Q: A phenylalanine sits on a helix at one end of this site, on mitochondrial cytochrome c oxidase subunit 6 from Neurospora crassa. How does a 90-residue minibinder meet it and the surface around it?

Target sequence: SEHHEETFEEFTARYEKEFDAVQDVFELQRNLNNAFAYDLVPSPSVLAAALKAARRVNDFPTAVRVFEGIKAKVENKGQYEQYLAELKPLREELGITLKEDLYPEEAN

Starting binder: MSRRRREQLAELRRLLEEAIAAVRASPDRDNPDVQEFLRALEAALERGVPPEPEVARRIRRLFNSYQVQMPEEAPLRAGAFLFALRRYMQ

Folding the sequences together gives this model.
């Protein structure tokens, strides 16, 4: 059964469900590793579900890893900042502080 | 070329055409960044599927960079093409 072709829509729905079901840090980290193993950034809805899961299990370092995963897959800081802006209301609701928020002009 | 391979290439072409149509229909289509993505998809269709690895990598990078700027329909269709392409090239 693992040989049928999963569409992007099916991938998205599956990981939304998987993250919504996360109850512990190990499940969170496994799902995050798997969702980012593809060479595509997950949809904003999957990213949001992952952040909510990280907050639910109180795993702030893994919440930061979501953003590091996005950063690794885009071409430049401006593109990464568009994802940050899209997810900003959720980040603020969940109380997630990123290094960029503390040191916005830090050189890479 | 086998019947299965011909069917896979036909599917890739159809998904690419659907992705192009979805980006063209996007309210964000006049955004220069979205236009860059659209042009890459159109070039791949013109040159034929499967695109060369270099072209496929560029399309993936542009998708990652711009999906958040487009309404959900366009990223959904472009993602469908890219997922099918990845599996074809495995």
């Amino acid at each position: 059964s693992e040989h049928h072709e999963e569409t992007f829509e099916e991938f998205t729905a599956r990981y939304e469900k998987e993250f919504d079901a996360v109850q512990d840090v190990f499940e969170l980290q496994r799902n995050l590793n798997n969702a980012f193993a593809y060479d595509l950034v997950p949809s904003p809805s999957v990213l949001a579900a992952a952040l909510k899961a990280a907050r639910r299990v109180n795993d702030f370092p893994t919440a930061v890893r979501v953003f590091e995963g996005i950063k690794a897959k885009v071409e430049n800081k401006g593109q990464y900042e568009q994802y940050l802006a899209e997810l900003k209301p959720l980040r603020e609701e969940l109380g997630i502080t990123l290094k960029e928020d503390l040191y916005p002009e830090e050189a890479n | 070329m086998s019947r299965r391979r011909r069917e896979q290439l036909a599917e890739l072409r159809r998904l690419l055409e659907e992705a192009i149509a979805a980006v063209r229909a996007s309210p964000d289509r006049d955004n220069p960044d979205v236009q860059e993505f659209l042009r890459a998809l159109e070039a791949a269709l013109e040159r034929g599927v499967p695109p060369e690895p270099e072209v496929a990598r560029r399309i993936r990078r542009l998708f990652n960079s711009y999906q958040v700027q487009m309404p959900e329909e366009a990223p959904l269709r472009a993602g469908a093409f890219l997922f099918a392409l990845r599996r074809y090239m495995q």

A: Every structure and outcome here is computed, and none comes from measurement. That residue is the target's Phe8, and the binder's Phe63, Leu76 and Phe83 lie against it. The binder's third and fourth helices also cover a target loop, where binder Asn64 and Gln67 hydrogen-bond to the backbone of Val41. Further along, binder Val68 and Gln69 meet the target helix bearing Gln82. Each design is compared with the template, meaning the best design so far.

Q: What does P75I do?

A: It is predicted to improve binding, and this design becomes the template. Pro75, in the binder's fourth helix, only grazes the target's Phe8, whereas isoleucine rests against the target's Pro44. The larger side chain probably covers this nonpolar patch more fully.

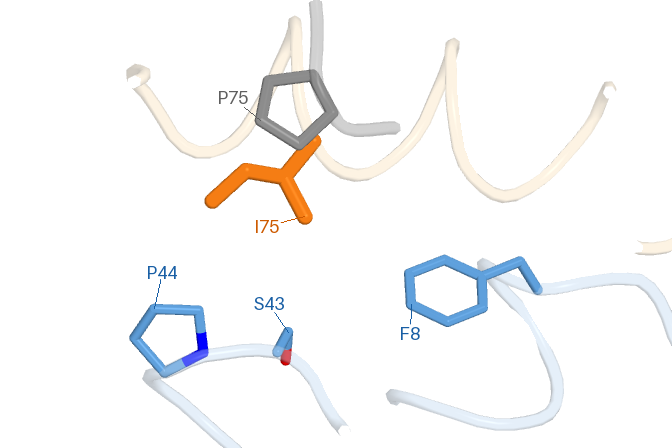
P75I, with the old side chain in gray, the new one in orange, and target residues Phe8, Ser43 and Pro44 in blue. Here and below, any dashes link polar atoms that lie close in one sampled model; some don't hold up in repeat predictions, and the text doesn't count them.

Q: And V68L, in the third helix?

A: That design scores far below the template. Leucine keeps valine's contacts with the target's Gln82, Tyr83 and Glu86 and adds Pro44, but binder Phe63 leaves target Phe8 and binder Gln69 leaves target Gln82. Its shape may nudge the helix out of place, so valine stays.

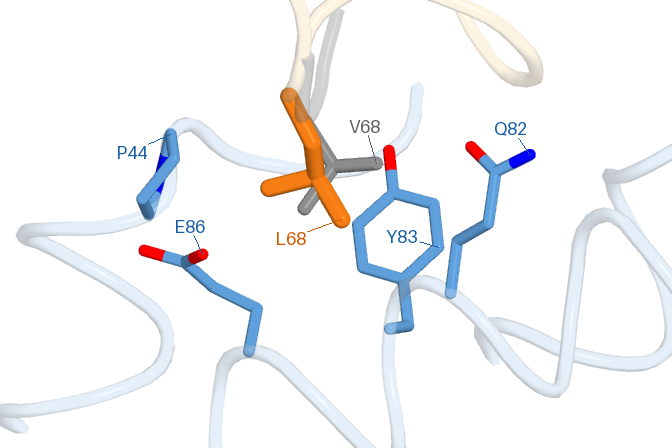
V68L beside target residues Pro44, Gln82, Tyr83 and Glu86.

Q: How does Q69L fare next door?

A: Predicted binding is stronger, and the substitution is carried forward. Both side chains lie against the target's Gln82, and leucine may suit the carbon portion of that residue better. Binder Asp33 also gains a hydrogen bond to it, and binder Gln67 and Val68 reach target Pro44, although Gln67 loses its hydrogen bond to target Tyr83.

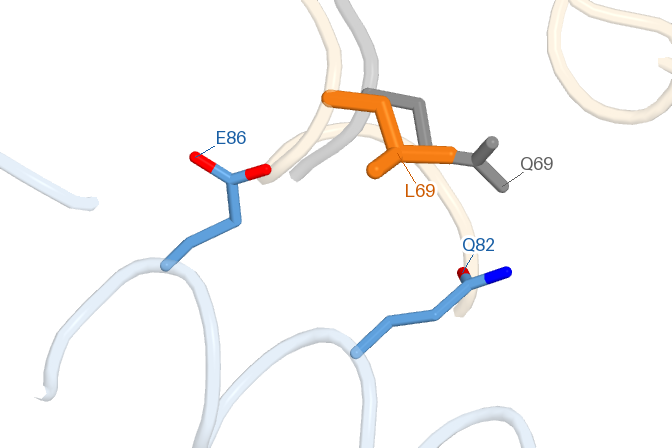
Q69L with the target's Gln82 and Glu86.

Q: What happens with F63I?

A: It is far inferior by the score. From the third helix, the binder's Phe63 spans the target's Phe8 and Leu40, while isoleucine reaches only Leu40. The salt bridge from binder Arg61 to target Glu75 also disappears. Being hydrophobic is apparently not enough here without the reach of the ring.

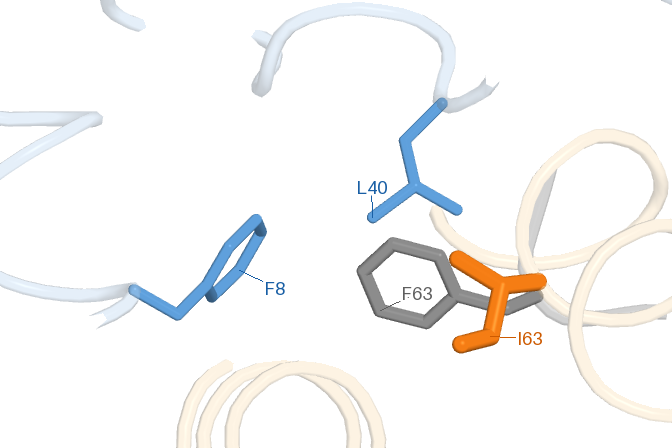
F63I with target residues Phe8 and Leu40.

Q: What about L82W, in the fourth helix?

A: This substitution is predicted to impair binding. Tryptophan touches the target's Leu40 as leucine does, but binder Phe83 loses that same partner and binder Arg86 loses target Tyr38. The bulky ring may crowd its neighbours without finding a new partner itself.

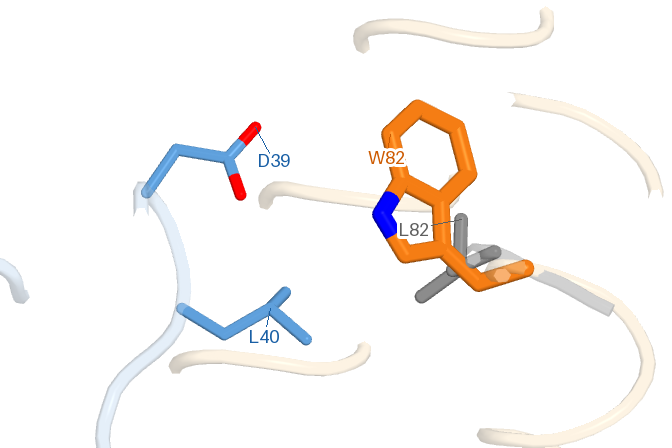
L82W near the target's Asp39 and Leu40.

Q: And A80N, on the same helix?

A: It scores above the template and is kept. Alanine hardly reaches the target's Phe8, whereas asparagine hydrogen-bonds to the backbone of both Phe8 and Glu9. Backbone groups near the start of a helix often lack partners, which probably makes a short side-chain amide a good match.

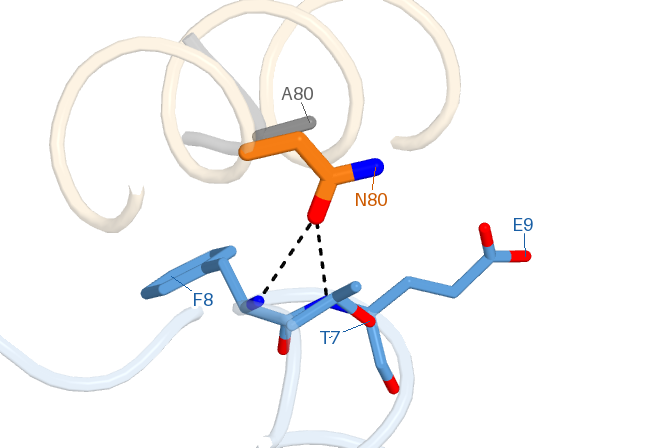
A80N alongside target residues Thr7, Phe8 and Glu9.

Q: The template now carries Q69L/P75I/A80N. What does Q67Y do to it?

A: Predicted binding is much weaker. The binder's Gln67 hydrogen-bonds to the backbone of target Val41. Tyrosine bonds to the backbone of target Pro42 instead, and presses against the target's Val41, Ser43, Pro44 and Tyr83, while binder Leu69 slips off target Gln82. The broader contact seems not to compensate for the lost bond and added bulk.

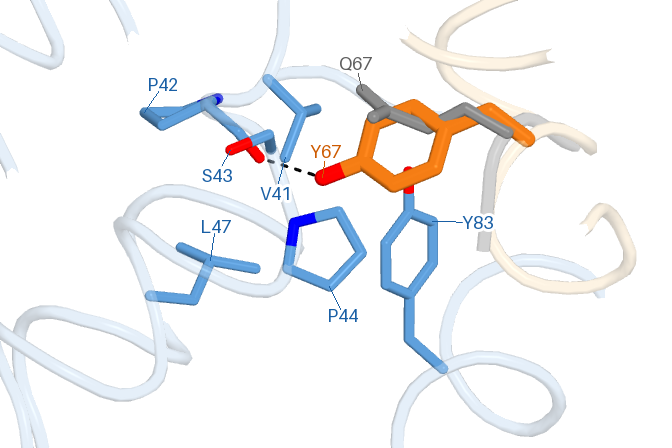
Q67Y among the target's Val41, Pro42, Ser43, Pro44 and Tyr83.

Q: How does N80M compare?

A: It scores slightly below the template, so asparagine remains. Methionine lies along the target's Thr7, Phe8 and Glu9 but cannot make asparagine's hydrogen bonds, and binder Phe63 and Leu76 both lose touch with target Phe8. Nonpolar contact appears to replace only part of what the amide supplies.

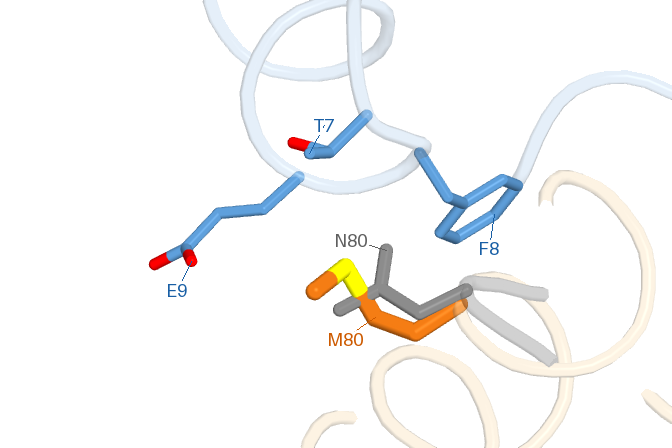
N80M with target residues Thr7, Phe8 and Glu9.

Q: What comes of E54A?

A: Predicted binding is essentially unchanged, and the template stays as it is. Position 54 belongs to the binder's third helix, but neither glutamate nor alanine makes lasting contact with the target, which probably explains the indifference.

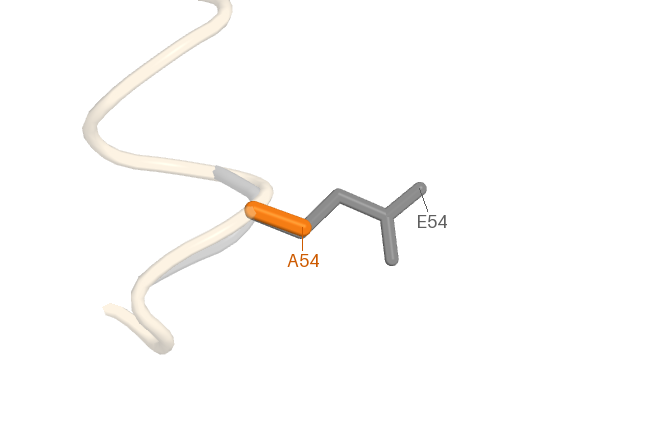
E54A, with no target residue near enough to be drawn.

Q: And R86V?

A: The design scores about level with the template and is not adopted. Arg86, in the binder's fourth helix, leans on the target's Tyr38, while valine finds no consistent partner. That arginine contact therefore looks dispensable.

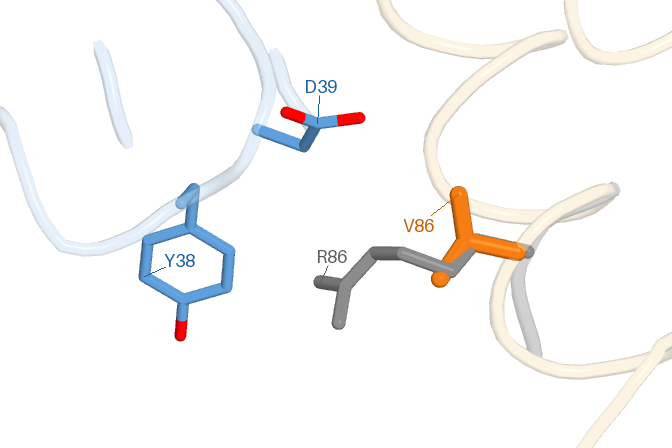
R86V with the target's Tyr38 and Asp39.

Q: What does L76Y do?

A: It makes no clear difference to predicted binding, so leucine stays. Tyrosine covers the same target residues, Phe8, Glu9 and Thr12. There seems to be room for a ring here, but little reward for one.

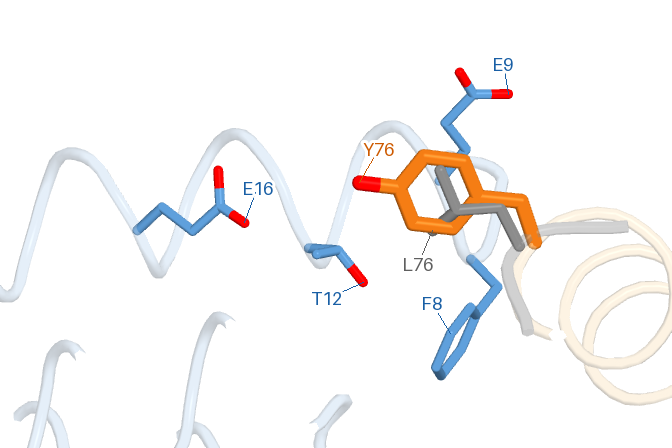
L76Y beside target residues Phe8, Glu9, Thr12 and Glu16.

Q: And L76D at the same position?

A: That is slightly inferior by the score. Aspartate gives up leucine's contacts with the target's Phe8 and Thr12 and puts a negative charge beside its Glu9. Reduced coverage and charge repulsion could both contribute.

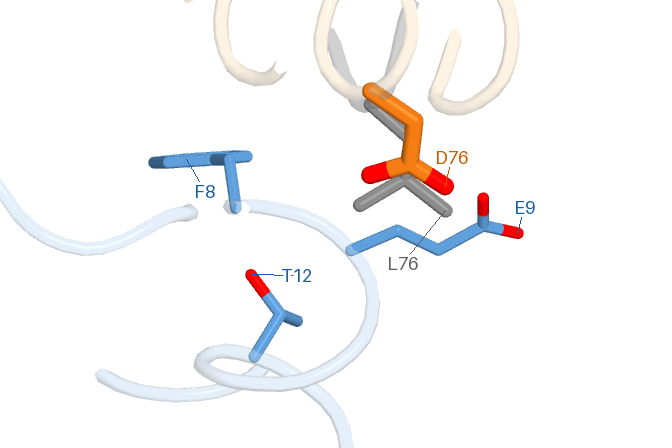
L76D with the target's Phe8, Glu9 and Thr12.

Q: How does V68I fare?

A: It scores about the same as the template, which keeps valine. Isoleucine retains the target's Gln82, Tyr83 and Glu86 and adds Pro44. Leucine has those same partners in the earlier, much poorer design, so they don't explain the difference. Valine and isoleucine both branch at the beta carbon, and that shape may be what fits.

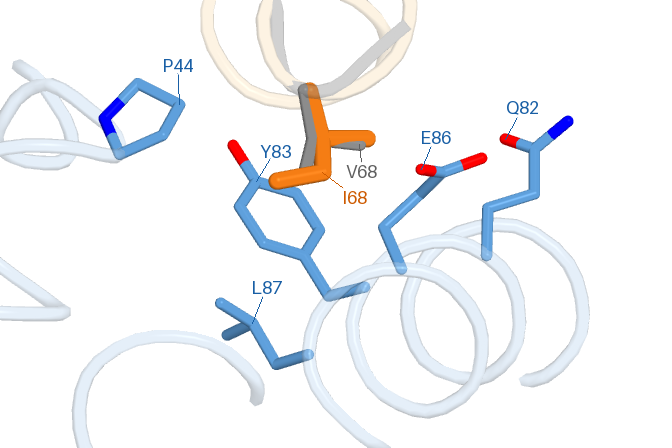
V68I among target residues Pro44, Gln82, Tyr83, Glu86 and Leu87.

Q: What about L76H?

A: Predicted binding holds steady, and the template is unchanged. Histidine keeps the contacts with target Phe8 and Glu9 but drops Thr12. Set beside aspartate, this suggests that Thr12 matters less than covering Phe8 or avoiding a negative charge.

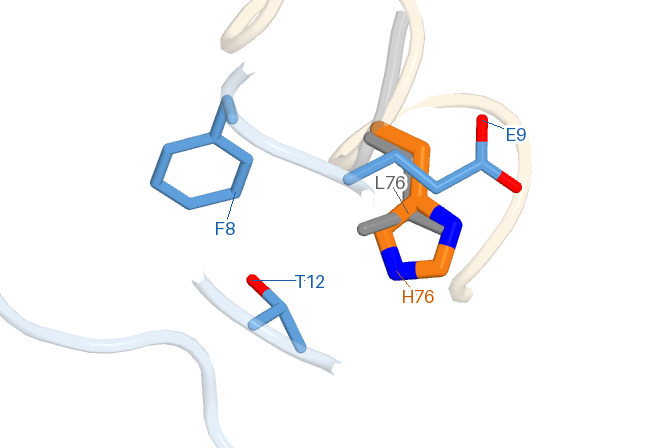
L76H near target residues Phe8, Glu9 and Thr12.

Q: What happens with N64P, in the third helix?

A: The design roughly ties with the template and does not replace it. Proline loses asparagine's hydrogen bonds to the backbone of target Asp39 and Val41, and its contact with Leu40. It sits against the target's Val41, Val74, Gln79 and Tyr83, and the binder backbone still bonds to that tyrosine. Proline often disrupts helices, but here the new contacts may offset the losses.

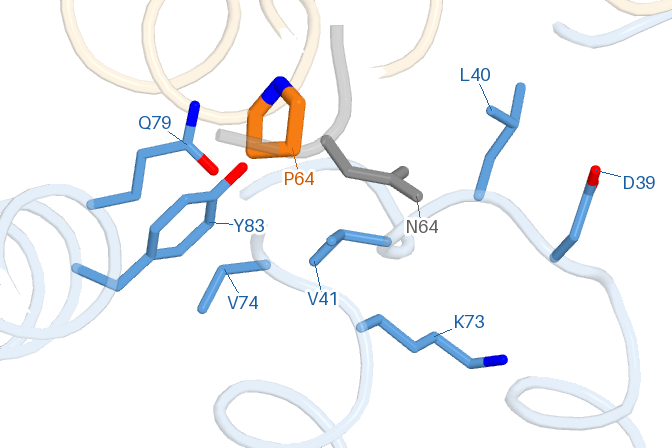
N64P with the target's Asp39, Leu40, Val41, Val74, Gln79 and Tyr83.

Q: And L9R, in the first helix?

A: It is neither superior nor inferior by the score, and is not carried forward. Neither side chain has a stable partner on the target. Some contacts shift elsewhere, including loss of the salt bridge between binder Arg60 and target Asp39, with no evident net effect.

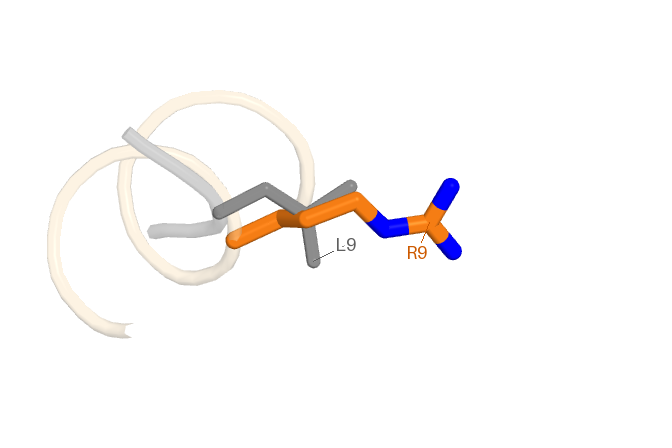
L9R, with no target residue close enough to show.

Q: What does N64M do?

A: Predicted binding is weaker. Methionine touches the target's Leu40, Val41 and Lys73, and the backbone bond to target Tyr83 survives, but asparagine's side-chain hydrogen bonds are gone. Proline loses those too at no clear cost, so that cannot be the whole reason. Perhaps the flexible methionine lacks proline's compensating fit against target Val74, Gln79 and Tyr83.

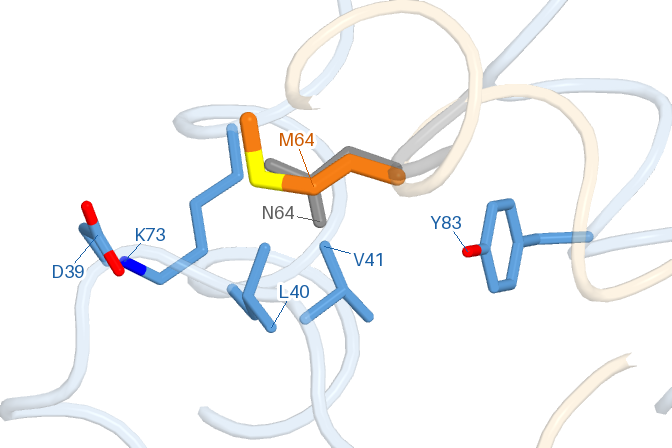
N64M beside target residues Asp39, Leu40, Val41, Lys73 and Tyr83.

Q: How does I75Y compare?

A: It scores on a par with the template, so isoleucine remains. In this template isoleucine touches the target's Phe8 and Pro44, while tyrosine touches its Ser43 and Pro44. Both reach Pro44, unlike the starting proline, which suggests that this is the useful contact.

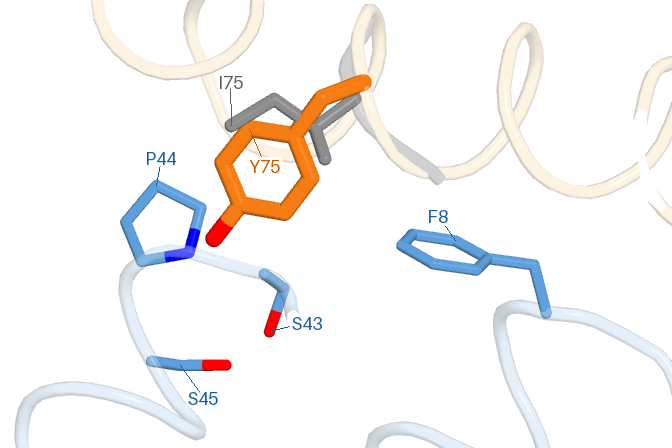
I75Y with the target's Phe8, Ser43, Pro44 and Ser45.

Q: And L76F?

A: Predicted binding is much the same, and leucine is retained. Phenylalanine meets the target's Phe8, Glu9 and Thr12 just as leucine does, consistent with a position that accepts various sizeable, uncharged side chains.

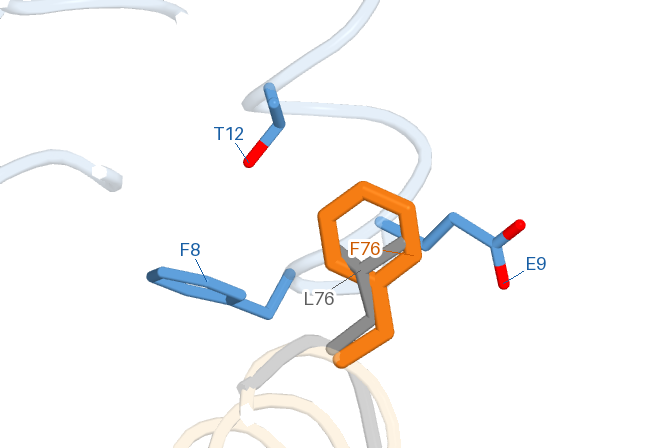
L76F alongside target residues Phe8, Glu9 and Thr12.

Q: Which design ranks best overall?

A: The one carrying Q69L/P75I/A80N. It scores far above the starting binder, and its interface is predicted with confidence.

Its sequence: MSRRRREQLAELRRLLEEAIAAVRASPDRDNPDVQEFLRALEAALERGVPPEPEVARRIRRLFNSYQVLMPEEAILRAGNFLFALRRYMQ

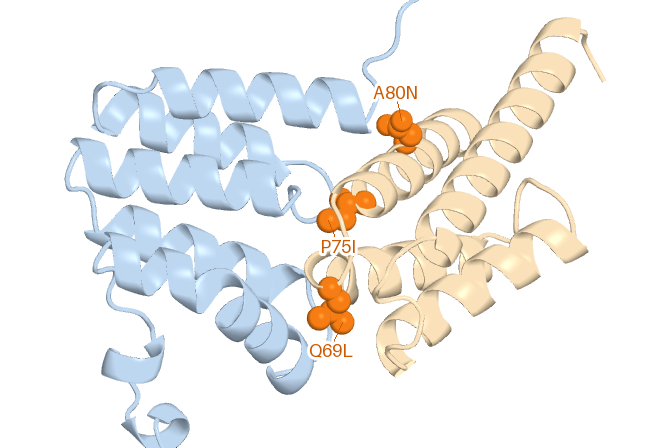
The whole final complex, with the target in pale blue, the binder in pale orange and the Q69L/P75I/A80N side chains as orange spheres.

Q: So what does this target want from a binder?

A: The predictions favor hydrophobic cover over the target's Phe8 and Leu40, with a ring at binder position 63 that spans both. Binder Phe83 touches both as well, though no substitution tests it. Around that core, they favor a beta-branched residue at binder position 68, leucine at 69 and 82, and a side chain at 75 large enough to reach target Pro44. Binder position 76 takes leucine or a ring about equally well.

Where the target exposes backbone, the predictions favor amides: the binder's Gln67 and Asn64 against the loop, with proline a comparable alternative at 64, and its Asn80 at the start of the helix bearing target Phe8.

The binder substitutions they disfavor most are isoleucine at 63, tyrosine at 67 and leucine at 68. Methionine at 64 and tryptophan at 82 carry a clear predicted cost, and aspartate at 76 and methionine at 80 a slight one. Touching more of this target is not enough, and the favored side chains appear to be those that fit while leaving the hydrophobic core in place.